User: A lysine on one of the target's strands sits between two glutamates of a 65-residue minibinder. The target is a Roadblock/LC7 domain protein from unclassified Methanomassiliicoccales.

Target sequence: MQDVAKLNNVVVKLSKMDSVVNVYASSRAGVFALGAAPKMTDRAMISAITSMMLGAAEQIGREMGDELNHVTLHLNDSCMVILGVGNKHLIGMVLDRSADPDKVAKEAISIIAQA

Starting binder: MTEEERERAYRHYLELYRLTEEAYREYKEAARKGELPEEFAEEALAGFRRALRQMRAILEALERM

Modelled complex:
């Protein structure tokens, strides 16, 4: 079984991208698995919240007859990109203020697909 | 909660439970083989056990409605 080892490798690779501050992986049930959650946050709580957000966003896509690409949260000083990874995981990425979250998400999806 | 809402919630949590149980088995194996970084292993496995207990409780509650 190499899904966990591949997931860790993806998280490490994403953490090295320009303008990426933190990268973590969680299960779709909201279980923190590995990586670095946003500073000064409870990583169990962040994992639970982002799993709920991803699930809700995916349901909106299904209702529209479309497929979710990613979720972006625009905060005052940063943003987050949340991506589904297969049917069991998600990846959360914290980006600095200067980042282009759509560009980051596109690159991240490419890295995930090549793993 | 309507019967339709109850049935949708039940199917959702049952599917999520099954996927989470599969993931938990994979993480246990990865930890045993040293493929999960040690600094994360205990927390991840405990988290999976907690999530499975919580979803089982939700499923049982939905069955009683």
């Amino acid at each position: 079984m190499q899904d966990v080892a591949k997931l860790n490798n993806v998280v490490v690779k994403l953490s090295k991208m320009d303008s990426v501050v933190n990268v973590y992986a969680s299960s779709r049930a909201g279980v923190f698995a590995l990586g670095a959650a946003p500073k000064m946050t409870d990583r169990a709580m962040i994992s639970a919240i982002t799993s709920m957000m991803l699930g809700a966003a995916e349901q909106i896509g299904r209702e529209m007859g479309d497929e979710l690409n990613h979720v972006t949260l625009h905060l005052n000083d940063s943003c987050m990109v949340i991506l589904g990874v297969g049917n069991k995981h998600l990846i959360g990425m914290v980006l600095d203020r200067s980042a282009d979250p759509d560009k980051v998400a596109k690159e991240a999806i490419s890295i995930i697909a090549q793993a | 909660m309507t019967e339709e809402e109850r049935e949708r919630a039940y199917r959702h949590y049952l599917e999520l439970y099954r996927l989470t149980e599969e993931a938990y088995r994979e993480y246990k194996e990865a930890a045993r083989k040293g493929e999960l970084p040690e600094e994360f292993a205990e927390e991840a496995l405990a988290g999976f056990r907690r999530a499975l207990r919580q979803m089982r409780a939700i499923l049982e509650a939905l069955e009683r409605m």

How do the two fit together?

Model: Nothing here comes from a binding experiment; both structures and outcomes are computer predictions. That lysine, K88, forms salt bridges with E22 and E26 on the binder's first helix. The same helix lies against target R28, A29, V4 and A33. A binder loop passes the target's first helix, and the binder's second helix covers target S27, V31, F32 and L34. Each step makes replacements in the incumbent, the best binder so far.

User: Do K33I, F40W and A51I together favour binding or disfavour it?

Model: They strongly disfavour it, in the prediction. Binder F40 originally rests on target F32, L34 and G35, while K33 and A51 only graze the target. The variant has no reliable placement. Tryptophan may be too bulky, but the replacements cannot be judged separately.

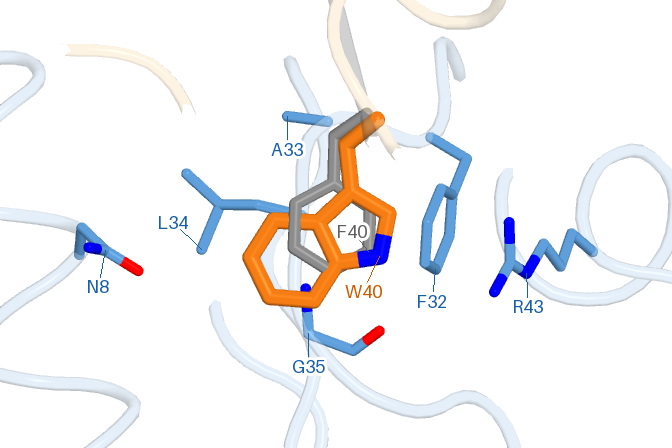
F40W near target F32, L34 and G35, with the old side chain gray, the new one orange and target residues blue. Each close-up shows one of several predicted models, with close polar atoms joined by dashes; the description keeps to bonds found in a majority of the models.

User: Will A23Y let the binder engage the target more strongly?

Model: No, far less strongly, the model suggests. Alanine hardly reaches target K88, whereas tyrosine meets S27 and K88 and hydrogen-bonds to the K88 backbone. However, binder L16 loses target R28 and A29, and binder L19 loses N87. The ring probably props the helix away from the surface.

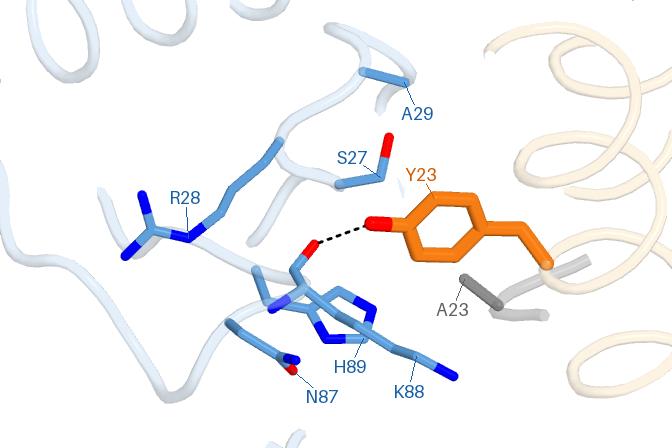
A23Y with target S27, R28, A29, N87 and K88.

User: Would E26H hurt the binder's grip?

Model: Yes, predicted binding weakens greatly. The glutamate touches target M1 and pairs with K88, despite the like charge of D3 nearby. With histidine, the binder finds no convincing position. Histidine is mostly neutral, so losing the salt bridge is a likely cause.

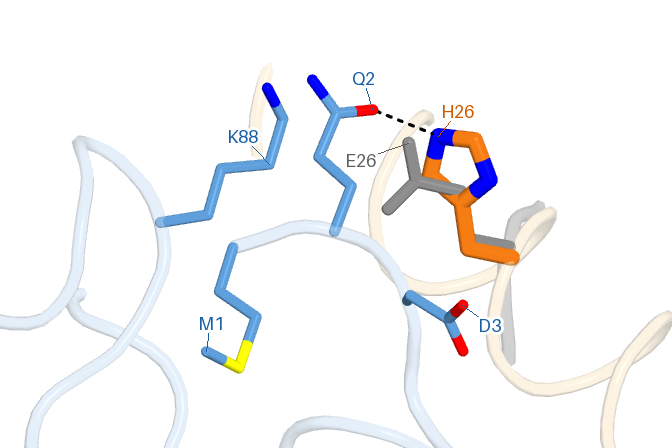
E26H with target M1, D3 and K88.

User: Is the variant with L16R, Y24E and A51T a stronger binder than the incumbent, or a weaker one?

Model: A much weaker one, as modelled. Leucine lies against target R28 and A29, but arginine only brushes them, perhaps repelled by R28. Binder L19 also loses target N87. T51 gains contact with target V31, and position 24 has no lasting contact either way. L16R is a plausible but unproven cause.

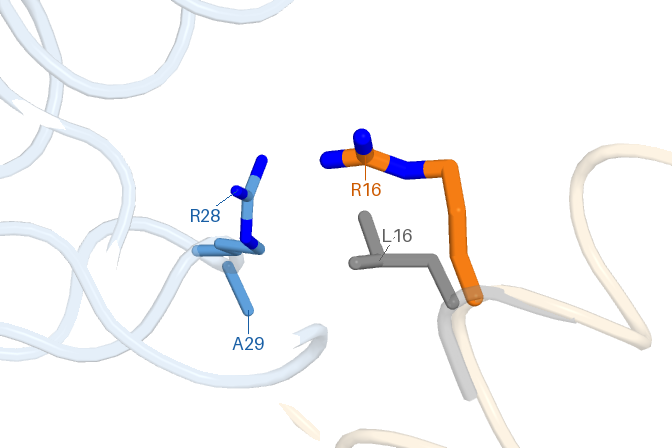
L16R with target R28 and A29.

User: Does E35D favour binding or disfavour it?

Model: It is predicted to favour it. The glutamate in the binder's loop skims target M1 and A5, while aspartate settles against A5. The shorter side chain seems to fit better while keeping the charge. This variant becomes the incumbent.

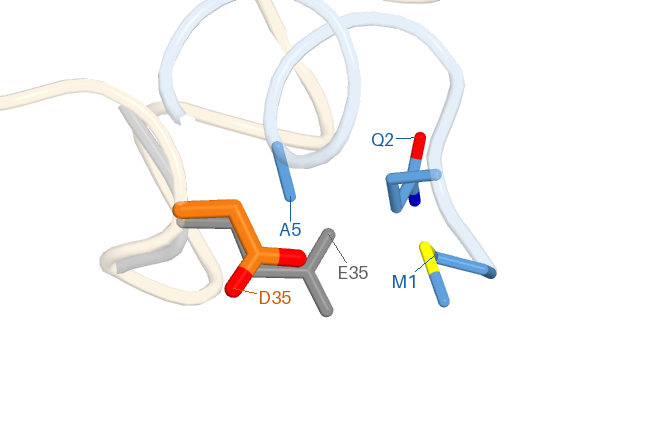
E35D with target M1, Q2 and A5.

User: Will A9L, L36V and M55I let the binder engage more strongly?

Model: Yes, stronger binding is expected, and all three carry forward. Their own contacts scarcely change: position 9 stays off the target, 36 stays on V4, and 55 still grazes A29. Elsewhere, binder A23 closes on target K88, and binder Y27 leaves target H89 to hydrogen-bond with the A33 backbone. The helix may sit better, though no single replacement can be credited.

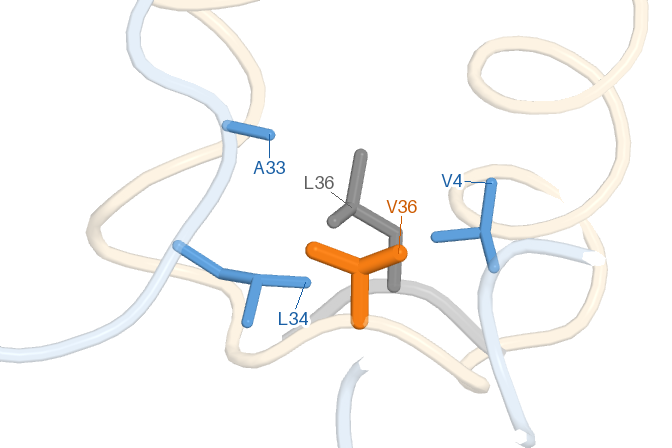
L36V with target V4, A33 and L34.

User: Would T20I weaken the grip?

Model: Yes, severely, by the prediction. Threonine sits against target A29 in the binder's first helix, and isoleucine leaves no dependable arrangement of the complex. The spot may be too tight for the larger side chain, or the hydroxyl may matter.

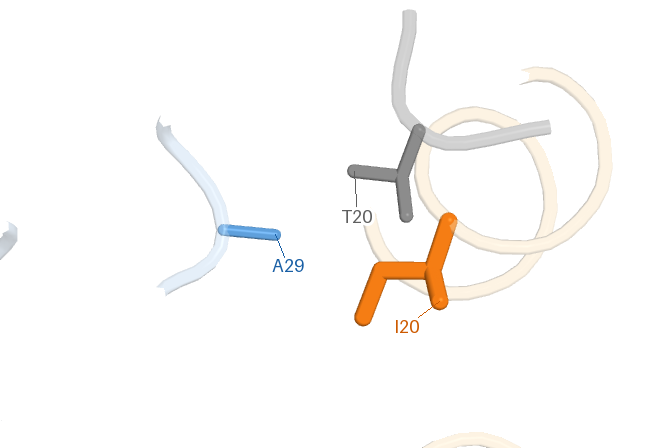
T20I with target A29.

User: Which describes the variant with A23N, D35S and E39Q: stronger or weaker?

Model: Weaker, according to the model. N23 keeps alanine's contact with target K88 and adds a hydrogen bond to H89, but binder L19 loses its contact with K88. S35 still meets target A5, and position 39 still skims R43. As with tyrosine, a larger residue at 23 may displace the helix, although the loss of two negative charges could also contribute.

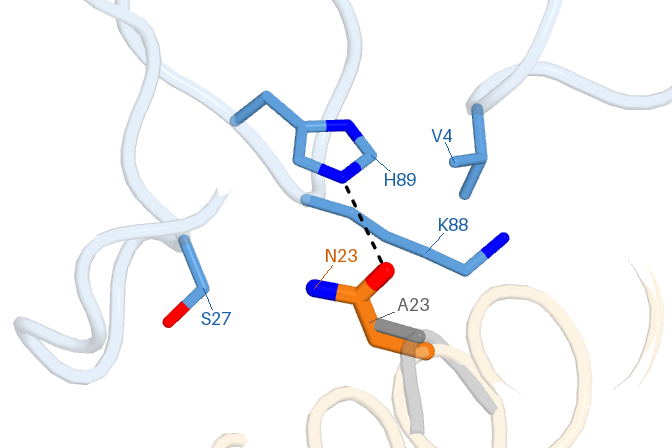
A23N with target S27, K88 and H89.

User: Does A30E favour binding or disfavour it?

Model: It disfavours computed binding. Both side chains touch target V4, but with glutamate, binder D35 loses target A5. A long, charged group probably suits the nonpolar valine poorly and may disturb the neighbouring binder loop.

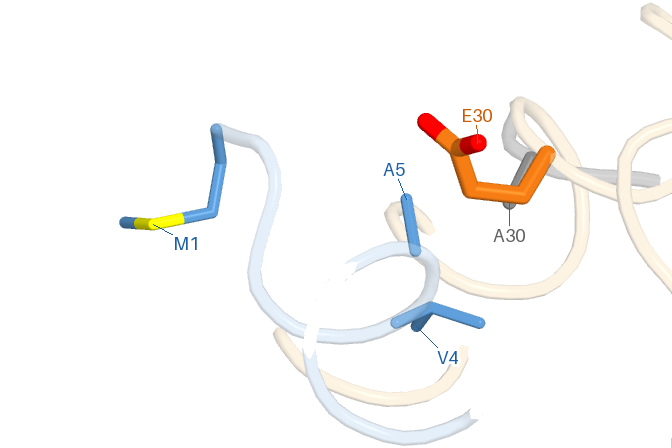
A30E with target M1, V4 and A5.

User: Will G47R give stronger engagement?

Model: No, it is predicted to be far weaker. Glycine in the binder's second helix lies just within reach of target V31, whereas arginine rests on A44. There may be little room for a side chain here, though the contacts alone do not explain so large a drop.

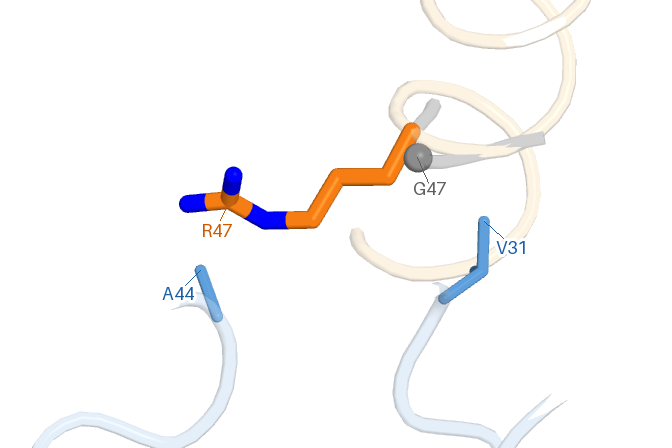
G47R with target V31 and A44.

User: Would E22D, A30S and E43Y hurt the grip?

Model: Yes, binding is expected to weaken. The shorter D22 gives up the salt bridge with target K88, while S30 stays on V4. Y43 trades its salt bridge with target R43 for packing on F32 and R43 and a hydrogen bond to the A44 backbone. Binder F40 also loses contact with R43. Which change is responsible remains open.

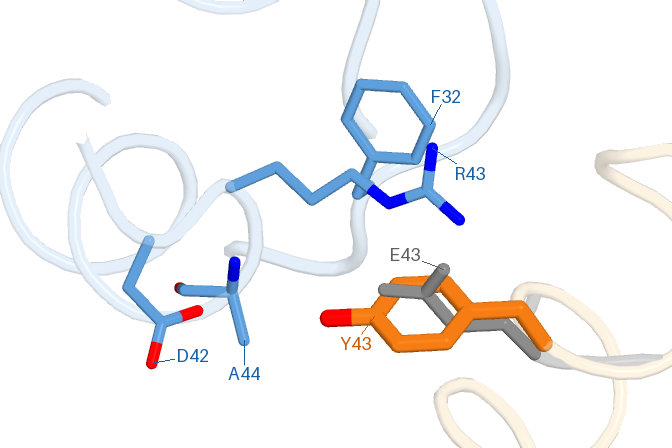
E43Y with target F32, R43 and A44.

User: Is the V36A variant a stronger binder or a weaker one?

Model: Neither; it is modelled as binding about equally. Alanine nearly loses valine's contact with target V4, and binder D35 leaves A5, but binder P37 gains target L34. The loop appears to compensate by shifting. The incumbent keeps valine.

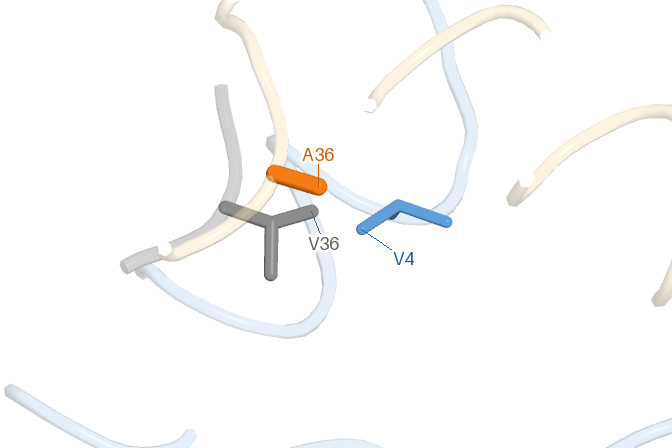
V36A with target V4.

User: Does F40L favour binding or disfavour it?

Model: The prediction favours it, making this the incumbent. Phenylalanine touches target F32, L34, G35 and R43, while leucine keeps only F32 and L34. Binder Y27 and V36 now reach L34 too. A smaller hydrophobic side chain probably lets its neighbours gather around that target leucine.

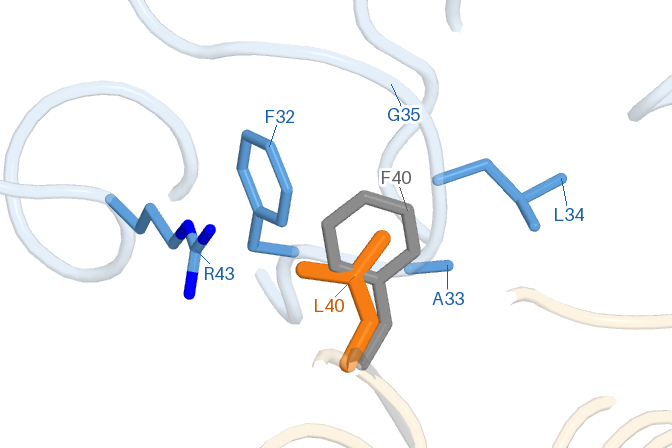
F40L with target F32, L34, G35 and R43.

User: Will E22Q let the binder engage more strongly?

Model: No, about as strongly, in the model. Neutral glutamine loses the salt bridge and hardly meets target K88, while binder L40 picks up target R43. This bridge seems dispensable, perhaps because binder E26 can still pair with the lysine. The incumbent keeps E22.

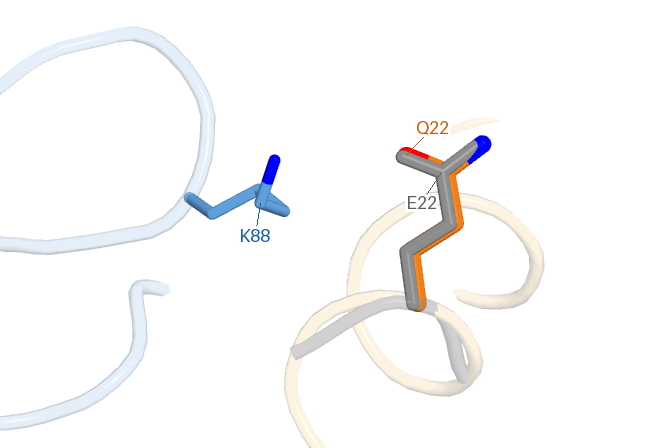
E22Q with target K88.

User: Would Y27G, A30R and G47L hurt the grip?

Model: Yes, predicted binding falls sharply, with no trustworthy docking. Glycine removes a ring that covers target V4, A33 and L34, along with its hydrogen bond to the A33 backbone. The other replacements add bulk beside target V4 and V31, at positions where larger residues have already fared poorly. Any of them could contribute.

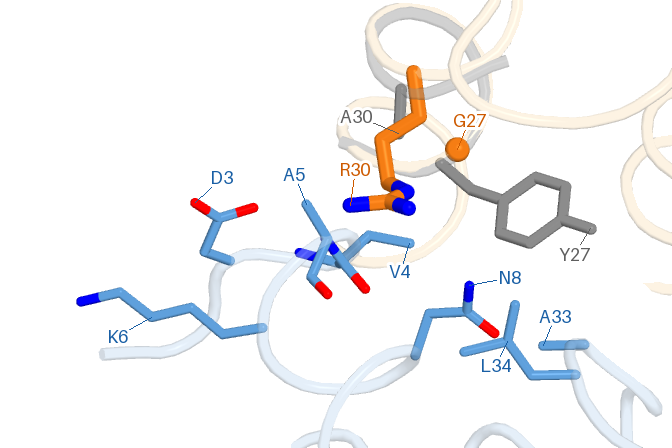
Y27G and A30R, laid onto the earlier design's pose, with target V4, A33 and L34.

User: Which is the E43S variant, stronger or weaker?

Model: Neither, the computation suggests. Serine gives up the salt bridge and only brushes target R43. The pair may contribute little because water competes for both charges. The incumbent retains E43.

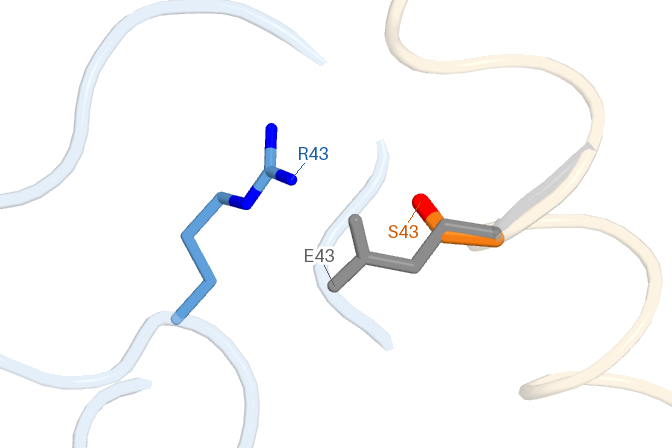
E43S with target R43.

User: Does V36Y favour binding or disfavour it?

Model: It heavily disfavours modelled binding. Valine rests on target L34; tyrosine touches A33 and L34 and takes over the hydrogen bond to the A33 backbone. Binder Y27 loses that bond and returns to target H89, while binder A23 and D35 lose K88 and A5. The two tyrosines appear to compete for one spot.

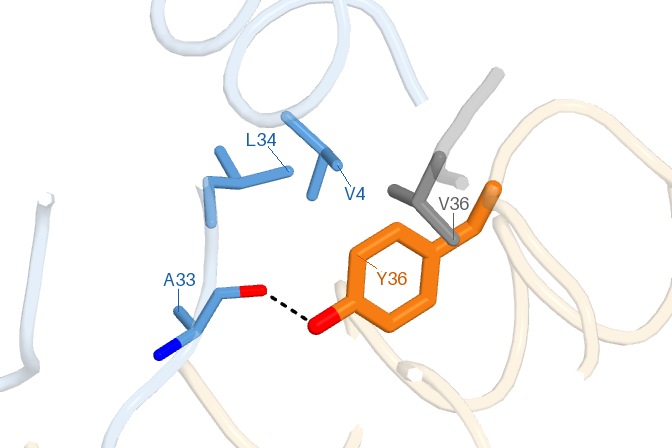
V36Y with target V4, A33 and L34.

User: Which design is best overall?

Model: The incumbent carrying A9L, E35D, L36V, F40L and M55I. It is predicted to bind far better than the start, with a confidently modelled interface.

Final binder: MTEEERERLYRHYLELYRLTEEAYREYKEAARKGDVPEELAEEALAGFRRALRQIRAILEALERM

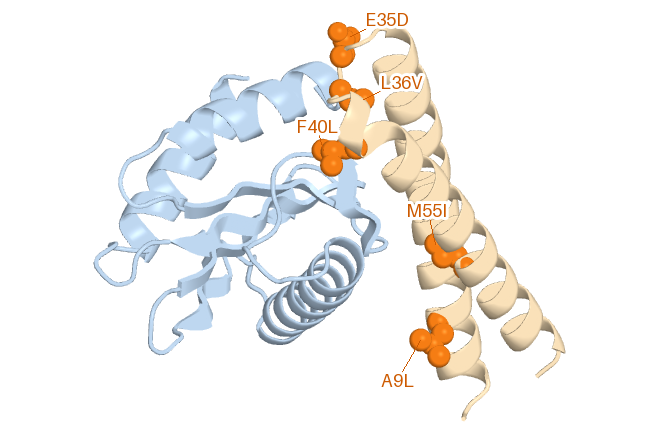
The final complex, with the target pale blue, the binder pale orange and side chains that differ from the start as orange spheres.

User: What does this target want from a binder?

Model: The predictions favour close, mostly hydrophobic packing over target V4, F32, A33 and L34. Binder Y27 lies across this patch and bonds to the A33 backbone, supported by leucine at 40 and valine or alanine at 36. Aspartate is preferred to glutamate at 35, beside target A5. Binder L16, L19 and F48 pack on target R28, N87 and V31 respectively, though none is varied alone.

Among the charges, the predictions favour keeping binder E26 against target K88, while the salt bridges from 22 and 43 each look optional. They also favour small residues where the helices approach the target: threonine at 20, alanine at 23 and 30, and glycine at 47. Avoid extra bulk at those positions and tyrosine at 36, since a new contact or hydrogen bond there can cost the binder the packing it already has.